Scientist: The target is a type II toxin-antitoxin system RelE/ParE family toxin from an unclassified Mesorhizobium, and the binder is a nanobody.

Target sequence: MRLVWTTSAKQDLGEIVTYIWYDSPSAAKRIRERVEKTTRYLRSQPYMGRVGELPDTREAFVPPSYRIVYRISDGTVSILRVLHTSRQWPPGPDAPADESS

Starting design: QVQLQESGGGSVQAGGSLKLSCAASGRTSSRNAIGWFRQAPGQDREFVATIFWSGGTYYADSVKGRFTISRDNAKNTGYLQMNSLKPEDTAVYYCAAHENDWGSIEPRYQYWGQGTQVTVSS

Backbone model:
Amino acid sequence: MRLVWTTSAKQDLGEIVTYIWYDSPSAAKRIRERVEKTTRYLRSQPYMGRVGELPDTREAFVPPSYRIVYRISDGTVSILRVLHTSRQWPPGPDAPADESS
Amino acid sequence: QVQLQESGGGSVQAGGSLKLSCAASGRTSSRNAIGWFRQAPGQDREFVATIFWSGGTYYADSVKGRFTISRDNAKNTGYLQMNSLKPEDTAVYYCAAHENDWGSIEPRYQYWGQGTQVTVSS
Repeated sequence: MRLVWTTSAKQDLGEIVTYIWYDSPSAAKRIRERVEKTTRYLRSQPYMGRVGELPDTREAFVPPSYRIVYRISDGTVSILRVLHTSRQWPPGPDAPADESS
Repeated sequence: QVQLQESGGGSVQAGGSLKLSCAASGRTSSRNAIGWFRQAPGQDREFVATIFWSGGTYYADSVKGRFTISRDNAKNTGYLQMNSLKPEDTAVYYCAAHENDWGSIEPRYQYWGQGTQVTVSS
């Protein structure tokens, strides 16, 4: 299947990698590689993730602490978000303002 | 492309406070991280703090608890509130912007301001 990254997912990944980089450049590299590897698996096995909380979405775990929110439509896997597993998703109406560090 | 303009520098006595601003112009749809750096005479440029578009922050150990970075995304402006200032904080302060380049692991600040002088006297 085709693989497409949304602007939001690119933003999520970039911020995660850069944030980790300040503490550990090697850990930042490892997380990026794991996310990229998981998205390659989603191209060939798009239904491997669990059914997501939002309609028409699925979620794939990226060890140790991240998840990919994605959608399958028209022969395309669309990467919607990349999130830390402790972050609330979807955001609730009363979600706390600070959803990162 | 993107131009950065610092303001709010000046002279204060030790223990005082200053608030720096970094206004971005040149219009960008990019969701930049804003960083602050400083350089004292004869010293290498030192990282101070960064704020991501989403609001996450990271501080150098030397300024934690004394400096607070913030941003107003609607105005494309970052701020650095500097409290409990010490003579060691004396430097030219630069704001910088990192375009979110998800192809890169190390943050690369592509855009820099001209700097604003902060002087802290004892």

How does it sit?

Colleague: All structures and outcomes here are computed rather than measured. Numbering runs sequentially along each chain, without an antibody scheme.

The nanobody lies mainly along a helical stretch of the target, from K10 to D23. In CDR2, F52 and Y58 cover target Y19 and its neighbours, while W53 and S54 hydrogen-bond to target E15. R31 in CDR1 and N100 in CDR3 meet target Q11. Further along CDR3, W102 rests against target W5, K10 and L13, and I105, E106 and P107 cover the area around target V17 and W21. Framework F47, together with T50, Y58, P107 and Y109, surrounds target Y22.

Scientist: What does F52->R in CDR2 do?

Colleague: Computed binding goes down sharply. The phenylalanine lies against target E15, T18 and Y19, whereas the arginine variant has no reliable placement. Arginine could in principle pair with E15, but this patch seems to need the flat, nonpolar ring.

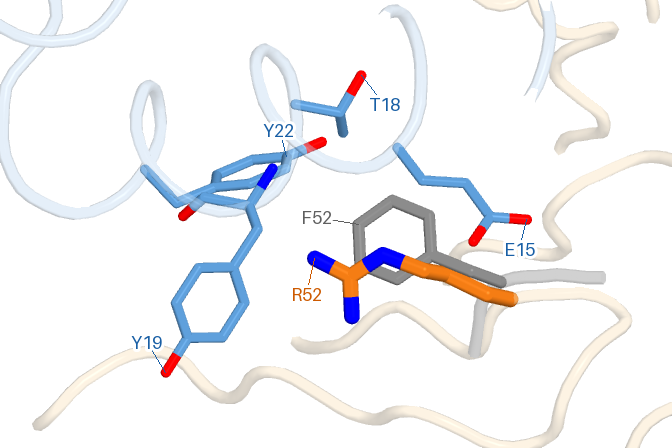
F52->R with target E15, T18, Y19 and Y22; close-ups show the old side chain in gray, the new in orange and target residues in blue. Throughout, dashed lines are the polar contacts of just the one model drawn; the text goes by what most predictions agree on, which may be fewer bonds.

Scientist: And N100->T in CDR3?

Colleague: Predicted binding stays about level. Asparagine hydrogen-bonds to target Q11; threonine gives up that bond but touches both Q11 and G14. The bond therefore looks replaceable. The change is not kept.

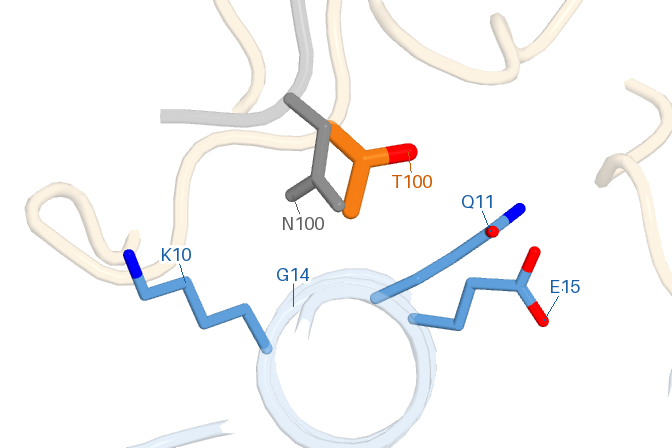
N100->T with target K10, Q11, G14 and E15.

Scientist: What about S54->N/N100->D, in CDR2 and CDR3?

Colleague: That is a far poorer predicted binder. The original side chains hydrogen-bond to target E15 and Q11 respectively, and the variant cannot be placed with confidence. Asparagine may be too long for serine's bond, or aspartate may repel E15; the trial cannot separate them.

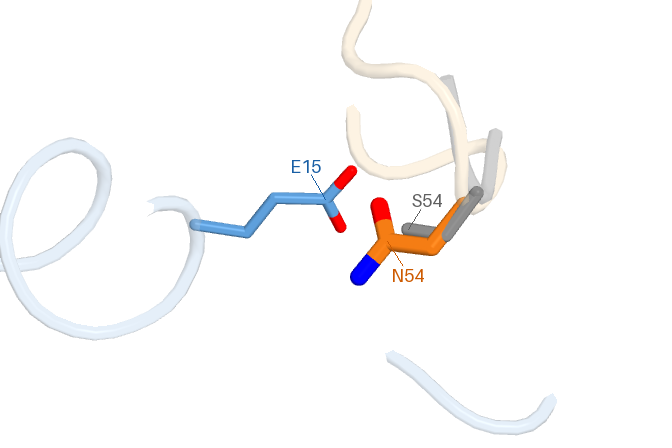
S54->N beside target E15, with the variant overlaid on the earlier pose.

Scientist: How does R31->N in CDR1 fare?

Colleague: It is predicted to impair binding severely. Arginine rests against target Q11, and with asparagine no dependable arrangement emerges. Length or positive charge may matter, though that contact alone hardly explains so large a loss.

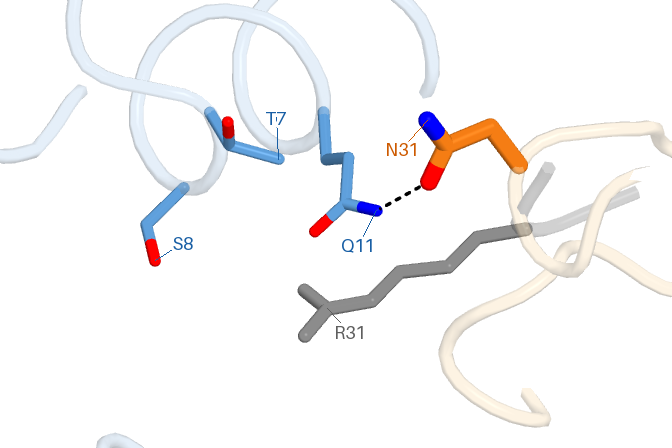
R31->N with target T7, S8 and Q11.

Scientist: What happens with S54->Y/G55->H in CDR2?

Colleague: Computed binding falls steeply, leaving the new contacts uncertain. S54 holds target E15 through both backbone and side chain, while G55 has no lasting contact. Two rings may crowd this spot, or the loop may need glycine's flexibility.

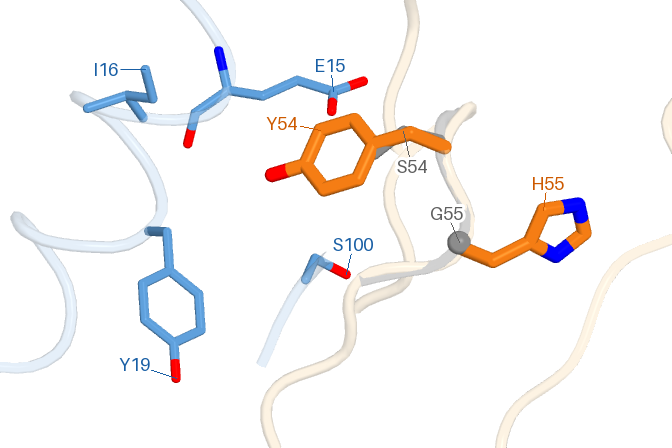
S54->Y/G55->H overlaid on the earlier pose, with target E15, I16, Y19 and S100.

Scientist: And R31->K/Y58->D, across CDR1 and CDR2?

Colleague: The pair makes a much poorer predicted binder, with no trustworthy fit. Lysine preserves the charge of the arginine beside target Q11. Aspartate removes a ring that contacts target Y19, Y22 and D23, and would put an acid near acidic D23. That looks the harsher change, but either could be responsible.

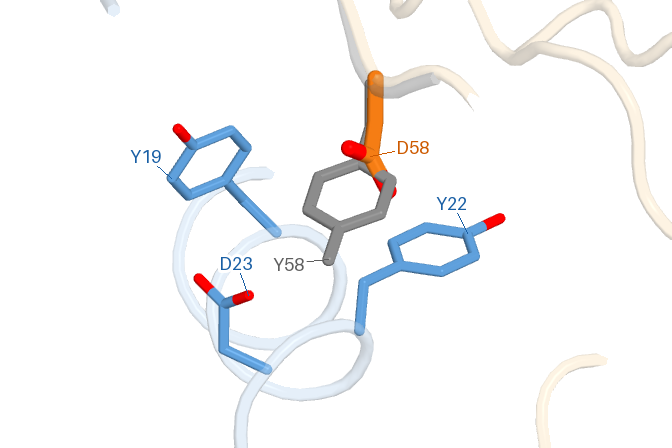
Y58->D overlaid on the earlier pose, with target Y19, Y22 and D23.

Scientist: What about G56->N/N100->G, in CDR2 and CDR3?

Colleague: Computed binding goes down, and the variant's position is unclear. G56 has no consistent partner, while glycine at 100 removes the side chain that meets target Q11. Lost packing or a looser CDR3 is plausible, though N56 may contribute.

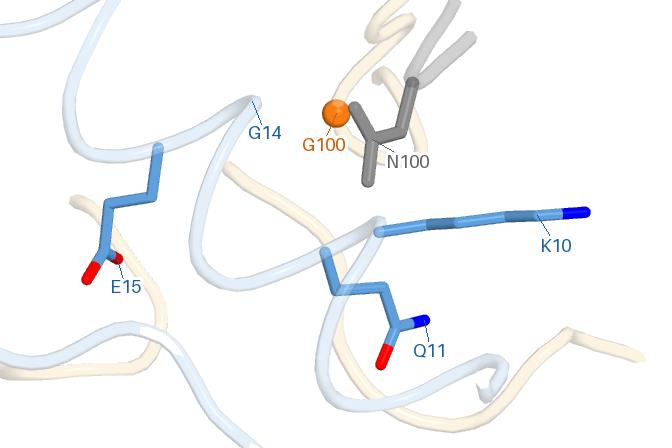
N100->G with target K10, Q11, G14 and E15.

Scientist: What does E106->L in CDR3 do?

Colleague: It is predicted to impair binding greatly. Glutamate lies against target W21, and although leucine might seem a natural partner for tryptophan, no convincing complex results. Perhaps the site suits a side chain whose stem touches the ring while its charged tip stays in water.

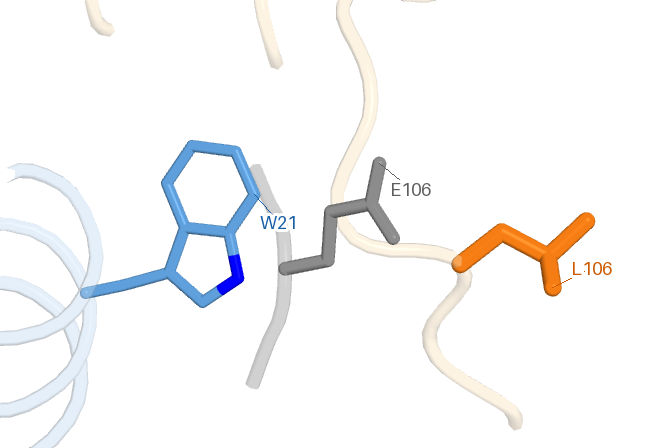
E106->L beside target W21, overlaid on the earlier pose.

Scientist: And T57->N/E106->V, in CDR2 and CDR3?

Colleague: Computed binding drops a long way, with no settled placement. T57 only grazes target Y19, and valine puts a short, branched group where glutamate meets target W21. This echoes the leucine result, although the change at 57 cannot be cleared.

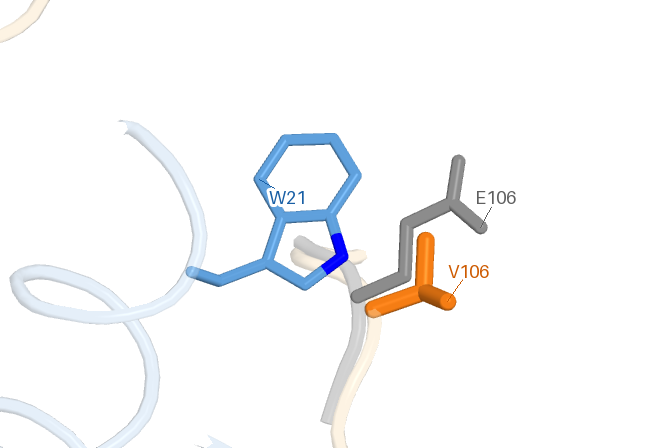
E106->V with target W21.

Scientist: How about G56->K in CDR2?

Colleague: Computed binding is essentially unchanged. Lysine reaches target Y19, where glycine has no steady contact. Binder R31 gains a hydrogen bond to target Q11 and F52 meets target Y22, but Y58 loses its hold on target Y19 and D23. Gains and losses appear to cancel, and glycine stays.

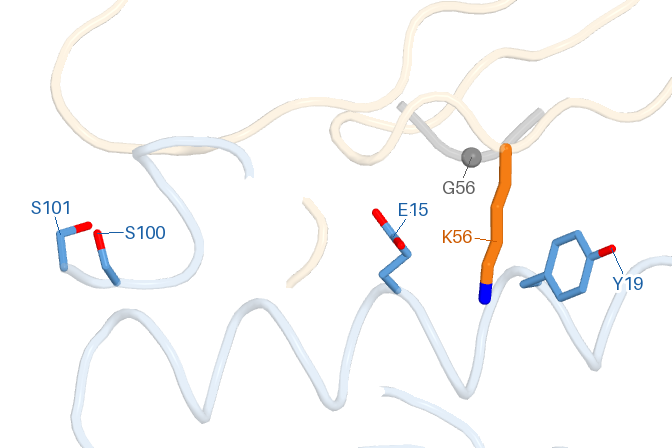
G56->K with target E15, Y19, S100 and S101.

Scientist: What comes of S104->K/Y109->D in CDR3?

Colleague: A far poorer predicted binder, whose contacts cannot be assigned reliably. S104 brushes target V17 and R32, so lysine could bring like charges together. Aspartate is also probably too short to reproduce the hydrogen bond from Y109 to target Y22. Either could account for it.

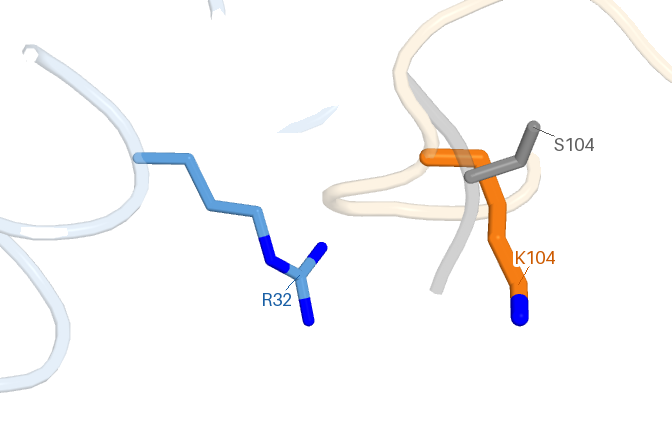
S104->K with target R32.

Scientist: And Y109->W by itself?

Colleague: It makes little difference to predicted binding. Tryptophan still hydrogen-bonds to target Y22 and adds packing there. Meanwhile binder T50 leaves Y22, and the hydrogen bonds from W53 to target E15 and Y58 to target D23 disappear. Another hydrogen-bonding aromatic seems tolerated, but it is not carried forward.

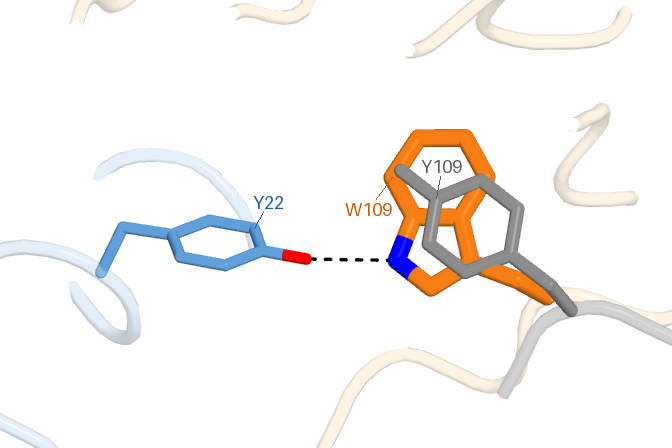
Y109->W with target Y22.

Scientist: What about I105->Q/Y109->A, also in CDR3?

Colleague: Together they are predicted to impair binding heavily, and no clear bound arrangement remains. Isoleucine sits on target V17, A28 and K29, whose hydrocarbon surfaces may suit polar glutamine poorly. Alanine cannot supply the side-chain bond to target Y22. Their shares of the loss are unknown.

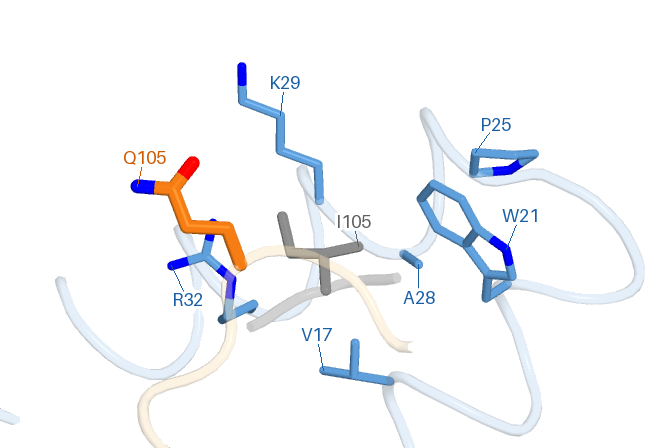
I105->Q with target V17, W21, P25, A28, K29 and R32.

Scientist: How does N100->I/G103->N in CDR3 fare?

Colleague: Computed binding goes up, and this becomes the best design so far. Isoleucine trades the hydrogen bond to target Q11 for packing across Q11, G14 and E15. Position 103 only skims target R32 before and after, and binder Y58 loses its bond to target D23. A nonpolar side chain may fill the space over G14, but neither change is tested alone.

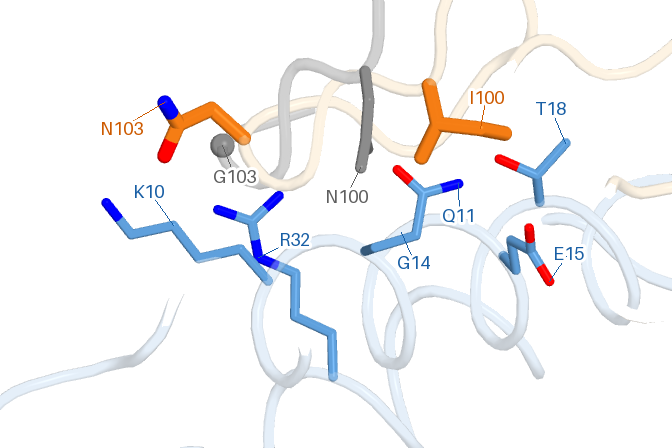
N100->I/G103->N with target K10, Q11, G14, E15, T18 and R32.

Scientist: On that design, what does H98->N in CDR3 do?

Colleague: It gives a better predicted binder and is kept too. Histidine and asparagine both make only glancing contact with target T18, while binder I100 loses contact with target Q11, and I105 with target W21. The contacts do not explain the gain.

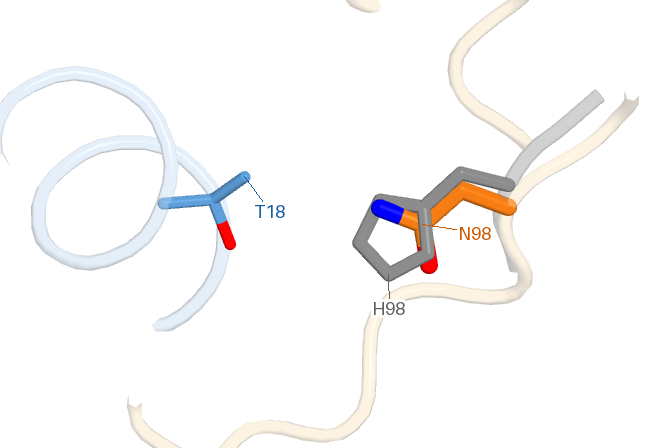
H98->N with target T18.

Scientist: And N98->A/N103->D in the same loop?

Colleague: Computed binding goes down against the best design so far. Alanine loses the faint touch on target T18, and aspartate still only skims target R32 despite its opposite charge. Binder F52 gains contact with target Y22 and S104 a backbone bond to target R32, but R31, Y58 and I105 lose links to target Q11, D23 and R32 respectively. Neither change can be singled out.

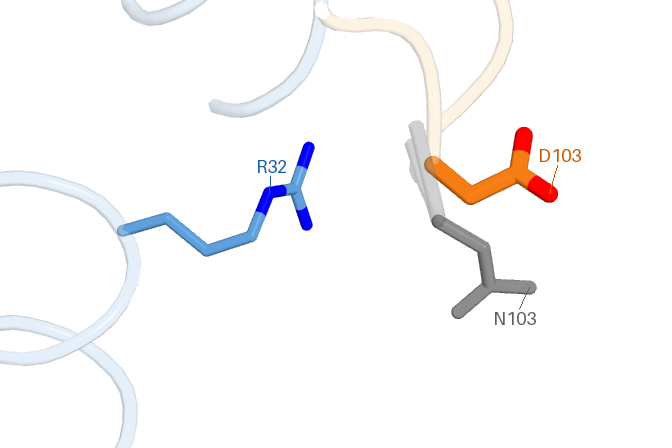
N103->D with target R32.

Scientist: What about R31->S/N103->G, in CDR1 and CDR3?

Colleague: The combination is predicted to impair binding badly. In the best design so far, R31 has a backbone hydrogen bond to target Q11; the variant has no credible placement. Glycine merely restores the starting residue, so suspicion falls on shortening R31, as in R31->N, though this trial does not isolate it.

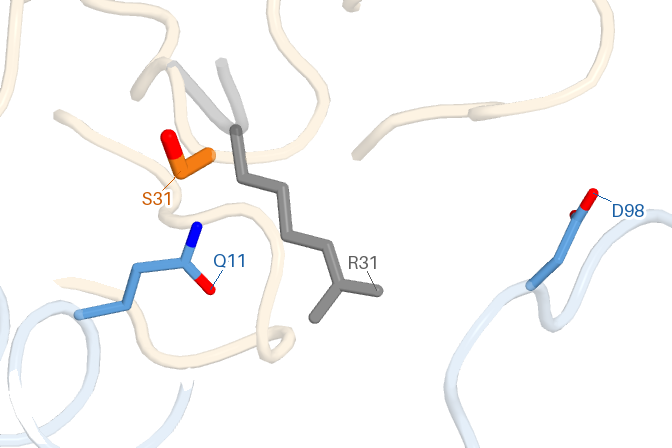
R31->S with target Q11 and D98.

Scientist: Which design is best overall?

Colleague: The one carrying H98->N/N100->I/G103->N. It is a far better predicted binder than the start, with moderate confidence in its modelled interface.

Final design: QVQLQESGGGSVQAGGSLKLSCAASGRTSSRNAIGWFRQAPGQDREFVATIFWSGGTYYADSVKGRFTISRDNAKNTGYLQMNSLKPEDTAVYYCAANEIDWNSIEPRYQYWGQGTQVTVSS

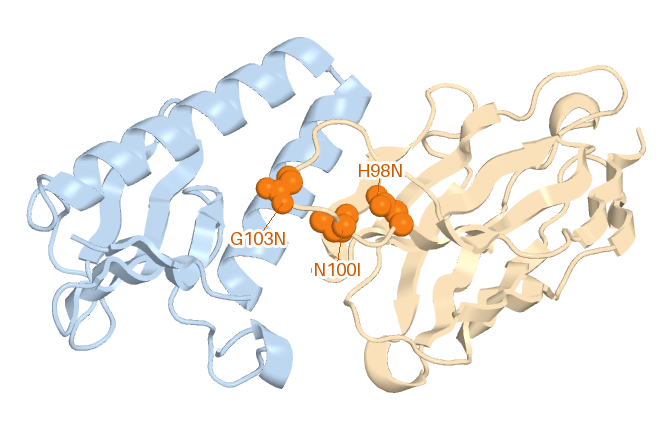
The final complex, with the target in pale blue, the binder in pale orange and side chains that differ from the start as orange spheres.

Scientist: So what does this target want from a binder?

Colleague: The predictions favor aromatic and nonpolar cover along its helical face: F52 and Y58 around target Y19, W102 against target W5, K10 and L13, and I105 over target V17. Target Y22 is enclosed by F47, T50, Y58 and P107, with a hydrogen-bonding tyrosine or tryptophan at binder position 109. Target E15 takes hydrogen bonds from the W53 backbone and a small serine at 54. Support for F47, T50, W53, W102 and P107 comes from modelled contacts alone.

They also favor keeping arginine at 31 and glutamate at 106, with asparagine at binder position 98 and isoleucine at 100 paired with asparagine at 103. They argue against arginine in place of the ring at 52, a shortened residue at 31 and an aliphatic one at 106. Less firmly, because the changes come in pairs, they discourage bulk at 54 and 55, acids at 58 or 109, and a polar residue at 105.